The starting design was a nanobody modelled against a carrier domain-containing protein from Streptomyces. It sat on a largely helical patch, using all three CDR loops and part of its framework.

Target sequence: MQTDTTPGELTDRVRAIWAEVLGRSDFSDSESFFETGGHSLLASKVMARLGRAVGTRLSMQLIFDHRTVEQLAAAVQAQLAAGAAAAAPETTTA

Starting nanobody: QVQLVESGGGMVQPGGSLRLSCAASGFTFSSYVMSWVRRAPGKGPEWVSDIMRGGGETYYADSVKGRFTISRDNAKNTLYLQMNSLKPEDTALYYCVKIGSYSTGGLGSWGQGTQVTVSS

Backbone model:
Amino acid sequence: MQTDTTPGELTDRVRAIWAEVLGRSDFSDSESFFETGGHSLLASKVMARLGRAVGTRLSMQLIFDHRTVEQLAAAVQAQLAAGAAAAAPETTTA
Amino acid sequence: QVQLVESGGGMVQPGGSLRLSCAASGFTFSSYVMSWVRRAPGKGPEWVSDIMRGGGETYYADSVKGRFTISRDNAKNTLYLQMNSLKPEDTALYYCVKIGSYSTGGLGSWGQGTQVTVSS
């Protein structure tokens, strides 16, 4: 059973992915990805891995606009909630 | 289609300066984060600098901080890299990179690159 759908579980997943991509884990959830050795190439790897973990493609703008573990996790959670609501009526007529 | 055309490279002595330009077309330039990435002979790609969509926020690799300045002119669809105090280790092919809209795990679209050679 996947646990990626709760806020705390998503935050833990984001933190783990950041650590893998950055090659270190000595950062806090409130430090900016771009201040801890991150950059656009690594951001792409983070978002690809996170998208696989949550089962949908994620916009690169999420990490550029939400730079910390806690902010990114919250933004992804909000997108998943909005996307689930929008996706449910896909086969219905206008 | 996306086109990125770098220019401004050349040969320069250590301590010299160069300004690279990247003419962009085929996409809404102002909507994308842009990057410079370089590749030295026999090495993989090395990230140099990022600039956010509005141009006011920039990031640099430690090896170039204080020496290089990334900028963009969204009205002219052009990305720039001002390179000062050049060192032999800056010798590389410099690529303009459009960061993609989706999380692909790789880089977005690349230009053909412009060669920078720093040697006495």

Residues are numbered sequentially along each chain, not by an antibody scheme. All structures and binding effects were computed rather than measured, and may be mistaken.

The binder's Ser35 and Asp50 hydrogen-bonded to target Ser40, while its Val37, Trp47 and Leu107 lay against target Leu41. Binder Val33, Met52 and Ile99 gathered around target Phe64. In CDR2, Arg53 and Glu57 formed salt bridges with the target's Asp65 and Arg67, respectively.

The first step put tryptophan in place of Tyr59, arginine in place of Tyr102 and glutamate in place of Thr104. Tyr59 had touched target Phe34 and hydrogen-bonded to target Arg67. In CDR3, Tyr102 had rested on target Arg57, and Thr104 had grazed target Ser44 and Ala48. The variant was predicted to bind better and became the best design so far. Trp59 spanned the target's Phe34, Phe64 and Arg67. Arg102 bonded to the backbone of target Arg57 despite their like charges, and Glu104 brushed the same residue. Binder Leu107 gained contact with target Ser40, while binder Gly106 lost a hydrogen bond to target Ser44. The broader ring may have helped, but no mutation was tested alone.

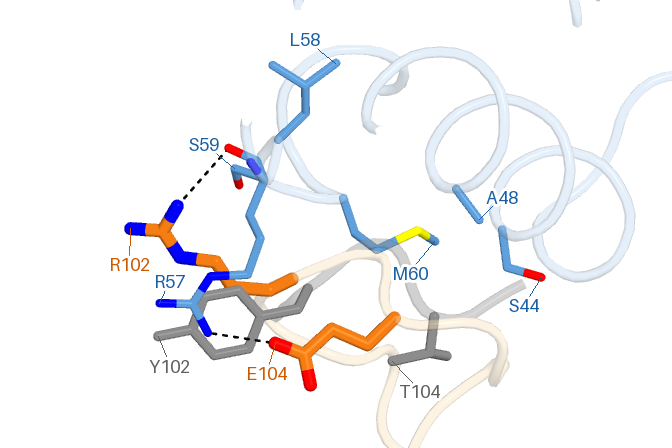
Arginine in place of Tyr102 and glutamate in place of Thr104, with old side chains gray, new ones orange, and target residues, including Ser44, Ala48 and Arg57, blue. Here and below, any dashes link polar atoms that lie close in one sampled model; the discussion ignores those that don't recur across predictions.

Next came leucine in place of Gly100, a CDR3 residue in faint contact with target Met60 and Gln61. This was expected to reduce affinity greatly. Leucine only skimmed Met60, so the contacts explained little; perhaps the loop needed glycine's small size or backbone freedom.

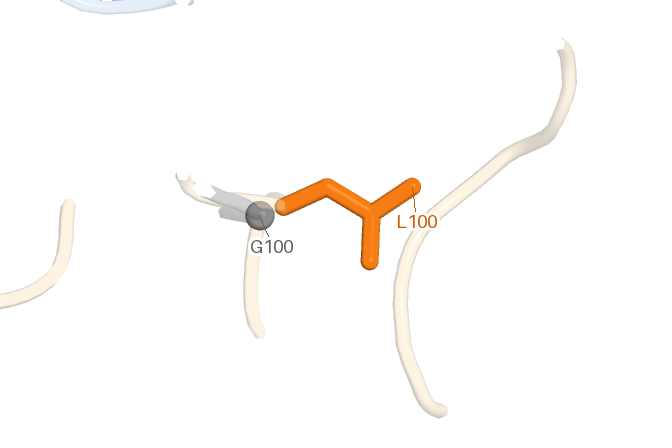
Leucine in place of Gly100, with no target residue near enough to draw.

The third step combined glutamate in place of Asp50, tyrosine in place of Met52 and phenylalanine in place of Gly100. The originals had, respectively, bonded to target Ser40, touched target Phe64 and skirted target Met60 and Gln61. Predicted binding was far worse, and no reliable pose emerged. Three larger side chains may have crowded the interface.

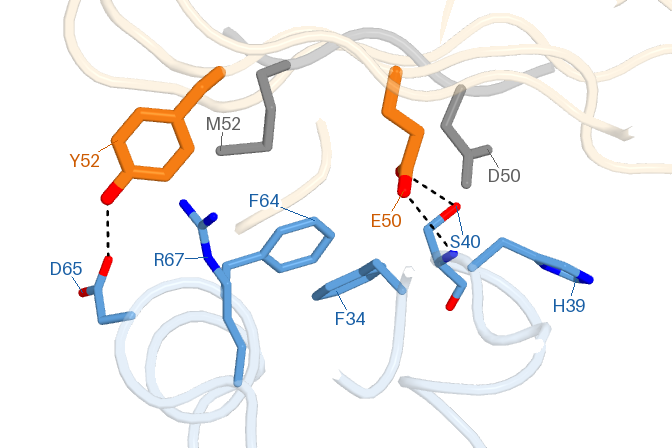
Glutamate in place of Asp50 and tyrosine in place of Met52, with target residues including Ser40 and Phe64.

Isoleucine then went in place of Ser103 in CDR3. This serine had initially touched target Met47, Ala48 and Leu58, but had no consistent partner in the best design so far. The variant was predicted to bind worse. Isoleucine found no lasting partner either, so the contacts left the loss unexplained.

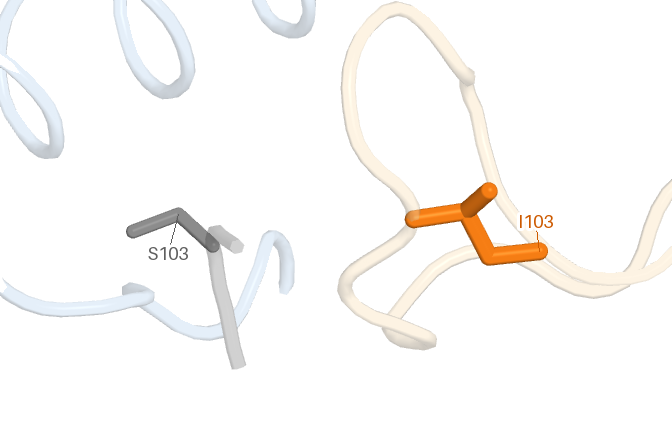
Isoleucine in place of Ser103, with the old binder overlaid on the new pose and no target residue close enough to show.

The fifth step tried tyrosine in place of Glu57, the salt-bridge partner of target Arg67. The mutation was expected to reduce affinity. Tyrosine still lay against Arg67, which suggested that a neutral ring could not make up for the lost charge pairing.

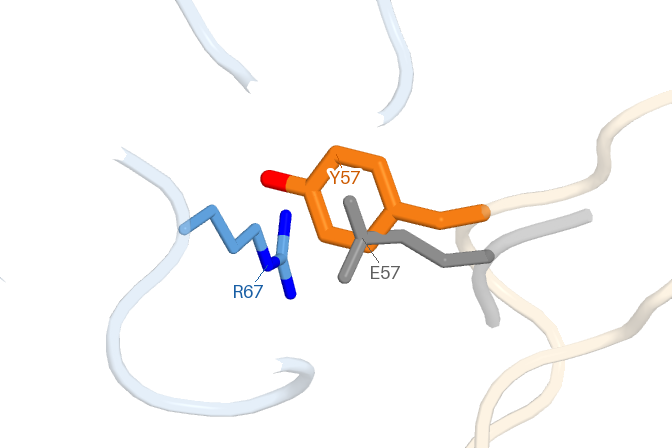
Tyrosine in place of Glu57, beside target Arg67.

Lysine in place of Arg53, isoleucine in place of Ser101 and arginine in place of Ser103 came together. Arg53 had bonded to target Gln61 and Asp65, Ser101 had shared a backbone hydrogen bond with target Met60, and Ser103 had lacked a stable contact. This design was predicted to bind much worse. Lys53 merely brushed Gln61, Ile101 leaned on target Arg57 and Ser59, and Arg103 held nothing consistently. Losing Arg53's polar bonds was one plausible cause, though it was not isolated.

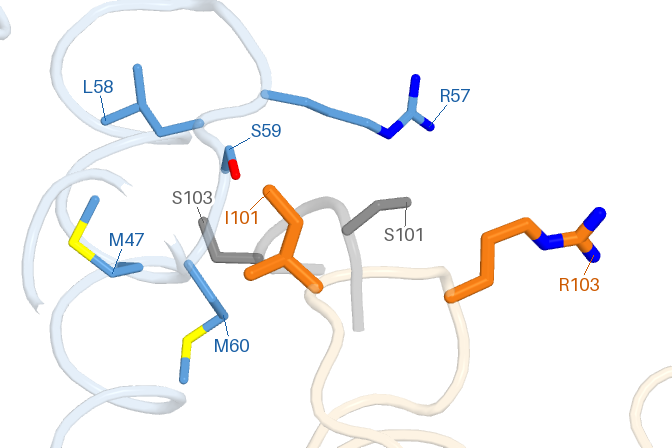
Isoleucine in place of Ser101 and arginine in place of Ser103, with the old binder overlaid on the new pose near target Met47 and Arg57 through Met60.

The seventh step placed tyrosine in place of Ser35, the CDR1 residue hydrogen-bonded to target Ser40. A large reduction in affinity was expected, and the complex could not be modelled with confidence. A site suited to a small hydroxyl side chain probably had no room for a ring.

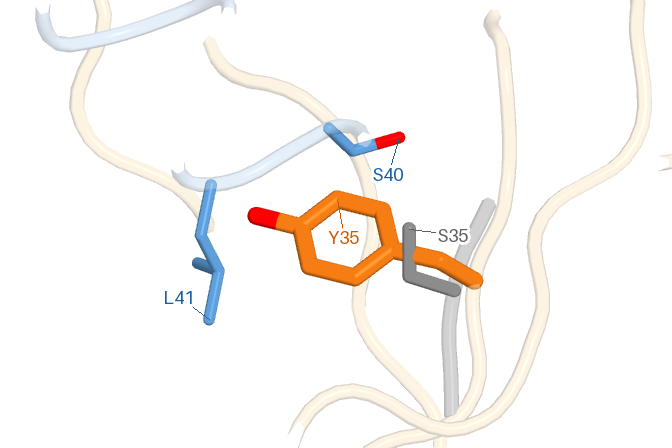
Tyrosine in place of Ser35, with target Ser40 and Leu41.

Serine was then tried in place of Asp50, which had reached from CDR2 to hydrogen-bond with both the backbone and side chain of target Ser40. The variant was predicted to bind far worse and had no dependable pose. A carboxylate can accept hydrogen bonds through both oxygens, an arrangement that the shorter, neutral serine presumably could not reproduce.

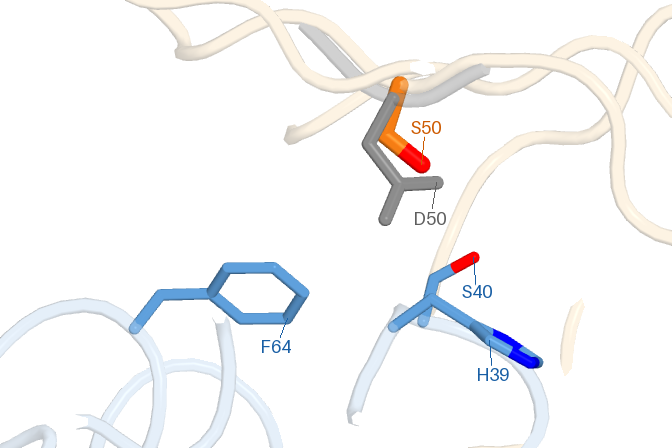
Serine in place of Asp50, overlaid on the earlier pose with target His39, Ser40 and Phe64.

The ninth step introduced arginine in place of Ile99, arginine in place of Glu104 and lysine in place of Leu107. Ile99 had contacted target Met60 and Phe64, Glu104 had grazed target Arg57, and Leu107 had covered target Ser40 and Leu41. Together they were expected to reduce affinity sharply, and the binder's placement became uncertain. Putting charges against nonpolar surface was a likely cost, although the individual effects could not be separated.

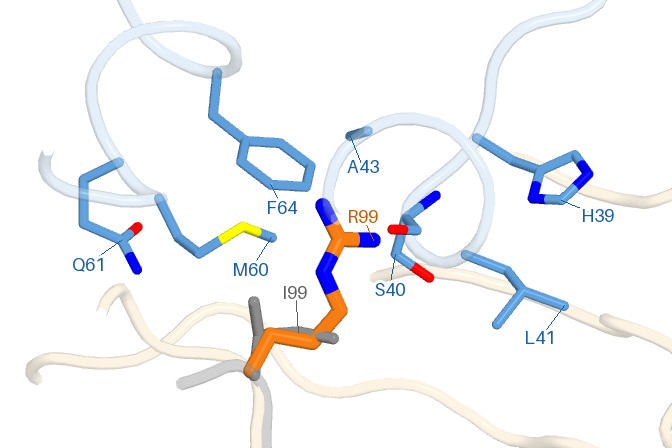
Arginine in place of Ile99, overlaid on the earlier pose among target residues including Ser40, Met60 and Phe64.

With aspartate in place of Met52, which had rested against target Phe64, the nanobody was predicted to bind far worse. No trustworthy pose was found. Aspartate is costly to strip of water and probably made a poor neighbour for the aromatic ring.

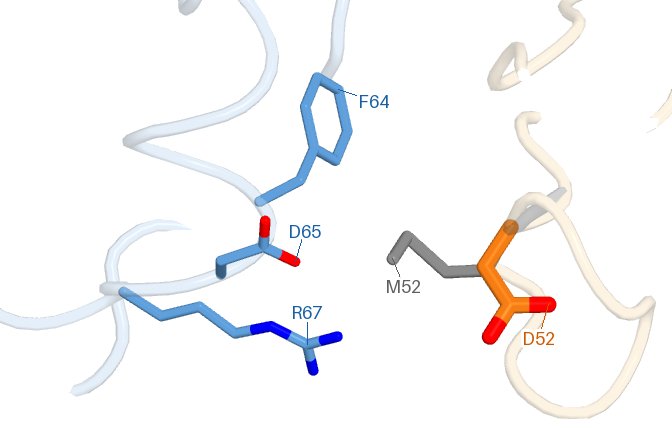
Aspartate in place of Met52, overlaid on the earlier pose with target Phe64, Asp65 and Arg67.

The following step put leucine in place of Met52, at the same contact with target Phe64. This was expected to reduce affinity, though less than aspartate had. Leucine kept the contact, so nonpolar character alone seemed insufficient; methionine's flexible, unbranched chain may have fitted the ring more closely.

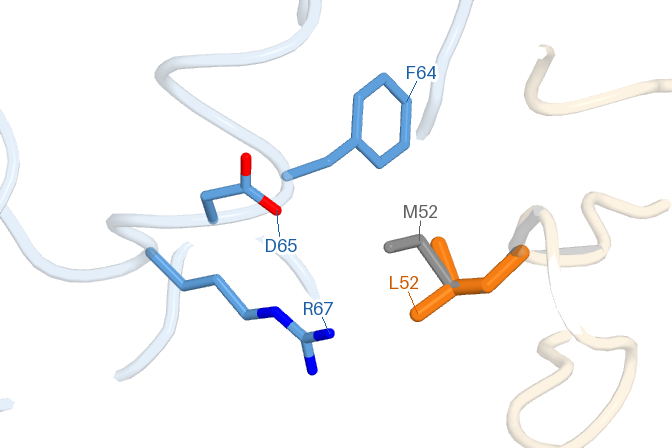
Leucine in place of Met52, with target Phe64, Asp65 and Arg67.

The twelfth step tested isoleucine in place of Val33, a CDR1 neighbour of target Phe64. The mutation was expected to enhance affinity and was carried forward in the best design so far. Isoleucine touched the same ring, and its extra carbon plausibly filled space that valine had left open.

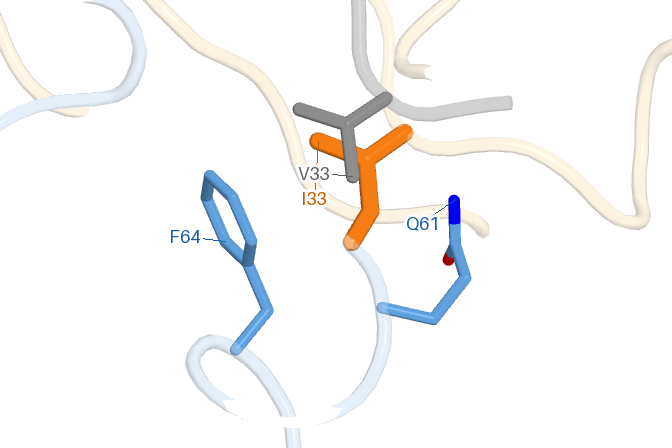
Isoleucine in place of Val33, with target Gln61 and Phe64.

Then came arginine in place of Glu57, proline in place of Ile99 and arginine in place of Gly106. Glu57 had paired with target Arg67, and Gly106 had just reached target Ser44. Ile99, by this point, had touched target Met60 and bonded through its backbone to target Gln61. The combination was predicted to bind far worse, with no convincing pose. Repulsion from Arg67 and proline's constraint on the backbone could each have contributed.

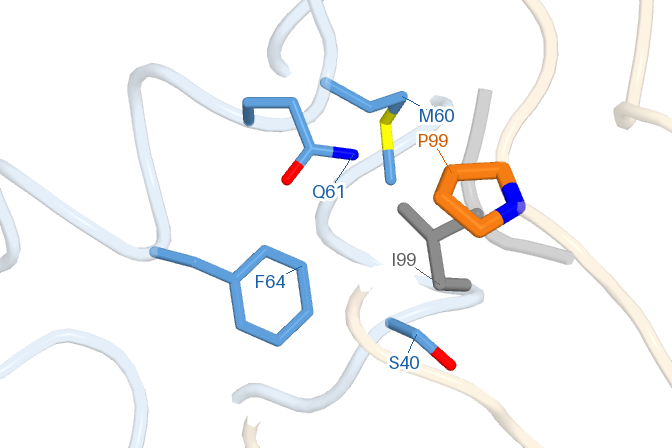
Proline in place of Ile99, overlaid on the earlier pose with target Ser40, Met60, Gln61 and Phe64.

Alanine in place of Ile33 revisited the contact with target Phe64. It was expected to reduce affinity substantially. Alanine still touched the ring, while binder Ile99 gained contact with Phe64 and lost its bond to target Gln61. A lone methyl group probably left the site underfilled.

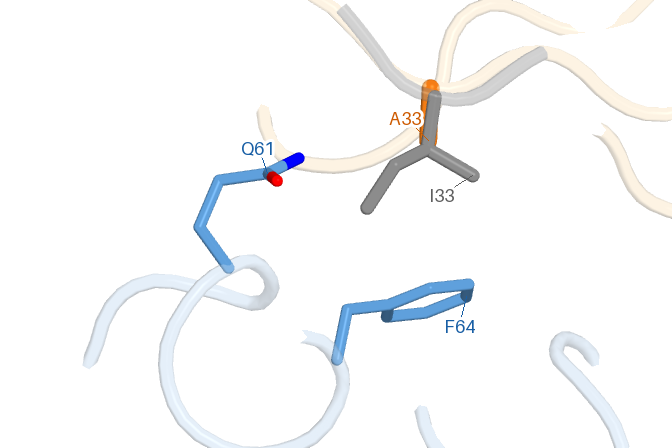
Alanine in place of Ile33, with target Gln61 and Phe64.

The fifteenth step put alanine in place of Arg102, which by then made only glancing contact with target Thr56 through Ser59 and Gln79. Predicted binding was about the same, and arginine was retained. Alanine settled against target Leu58 and Ser59, suggesting that the long, charged side chain was dispensable.

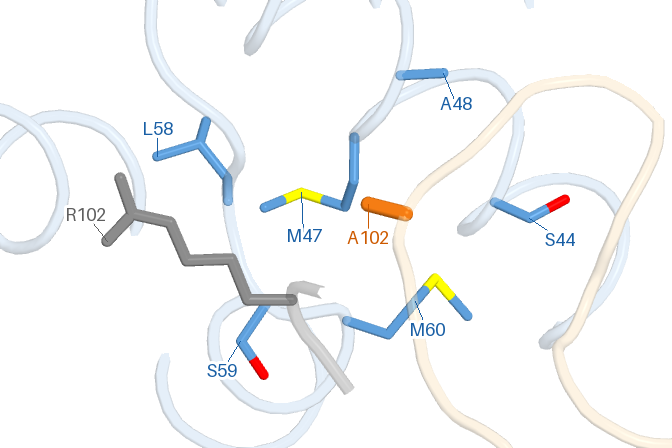
Alanine in place of Arg102, with the old binder overlaid on the new pose and target residues including Leu58 and Ser59.

Another step combined tyrosine in place of Gly100, leucine in place of Ser101 and phenylalanine in place of Arg102. All three originals had lightly touched the target around Ser59. The variant was predicted to bind much worse. Yet Leu101 made a backbone hydrogen bond with target Met60 and touched target Gln61, Phe102 lay along target Arg57 through Ser59, and binder Ser103 gained contacts with target Ser44 and Ala48. Tyr100 scarcely reached Met60, and binder Ile99 lost its bond to Gln61. Given the earlier result with leucine alone, replacing Gly100 may have outweighed the gains.

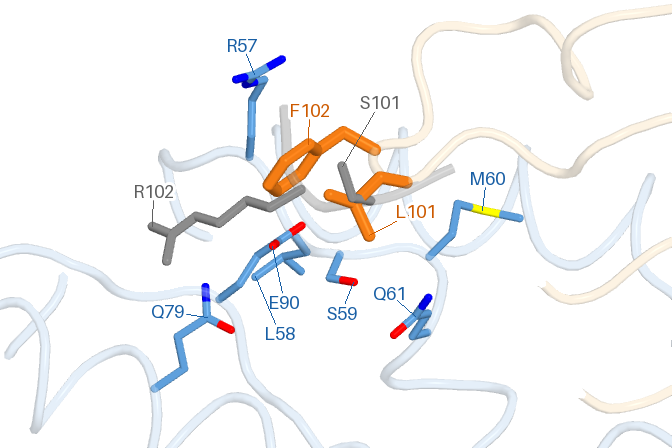
Leucine in place of Ser101 and phenylalanine in place of Arg102, with target residues including Arg57 through Gln61.

Tyrosine was next tried in place of Ile33, against target Phe64, and was expected to reduce affinity. It touched Phe64 and hydrogen-bonded to that residue's backbone and to target Asp65 and Arg67. However, binder Met52 and Trp59 both lost contact with Phe64, so the bulky ring may have bought its hydrogen bonds by disrupting its neighbours' packing.

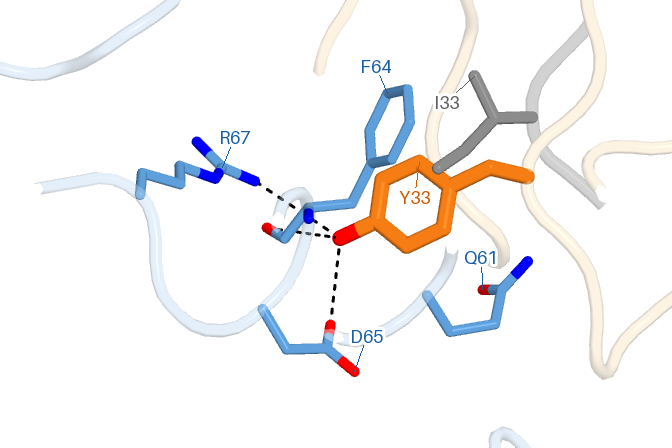
Tyrosine in place of Ile33, with target Gln61, Phe64, Asp65 and Arg67.

The best design overall came from the twelfth step and carried isoleucine in place of Val33, tryptophan in place of Tyr59, arginine in place of Tyr102 and glutamate in place of Thr104. It was predicted to bind far better than the start, with moderate confidence in the modelled interface.

Final nanobody: QVQLVESGGGMVQPGGSLRLSCAASGFTFSSYIMSWVRRAPGKGPEWVSDIMRGGGETWYADSVKGRFTISRDNAKNTLYLQMNSLKPEDTALYYCVKIGSRSEGGLGSWGQGTQVTVSS

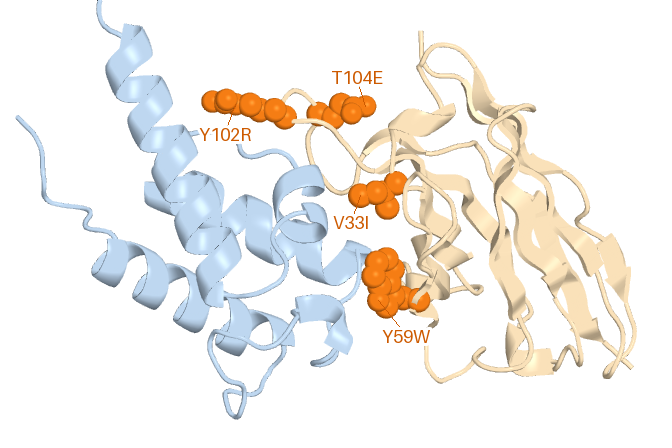
The final complex, with the target pale blue, the binder pale orange and side chains that differ from the start shown as orange spheres.

For this target, the predictions favored a closely fitted nonpolar cluster around its Phe64: isoleucine at binder position 33, methionine at 52 and, less certainly, tryptophan at 59. They favored the binder's short, polar Ser35 and Asp50 facing target Ser40, and its acidic Glu57 opposite target Arg67. Keeping binder Arg53 opposite target Asp65, and nonpolar Ile99 and Leu107 against target Met60 and Leu41, also appeared useful, though these were changed only in combinations. Binder position 102 tolerated alanine, whereas 100 fared best as glycine and 103 as serine. The changes to avoid were those likely to crowd or weaken the hydrogen bonds to target Ser40, break the salt bridges, put charge on nonpolar surface, or underfill or overfill the space beside target Phe64.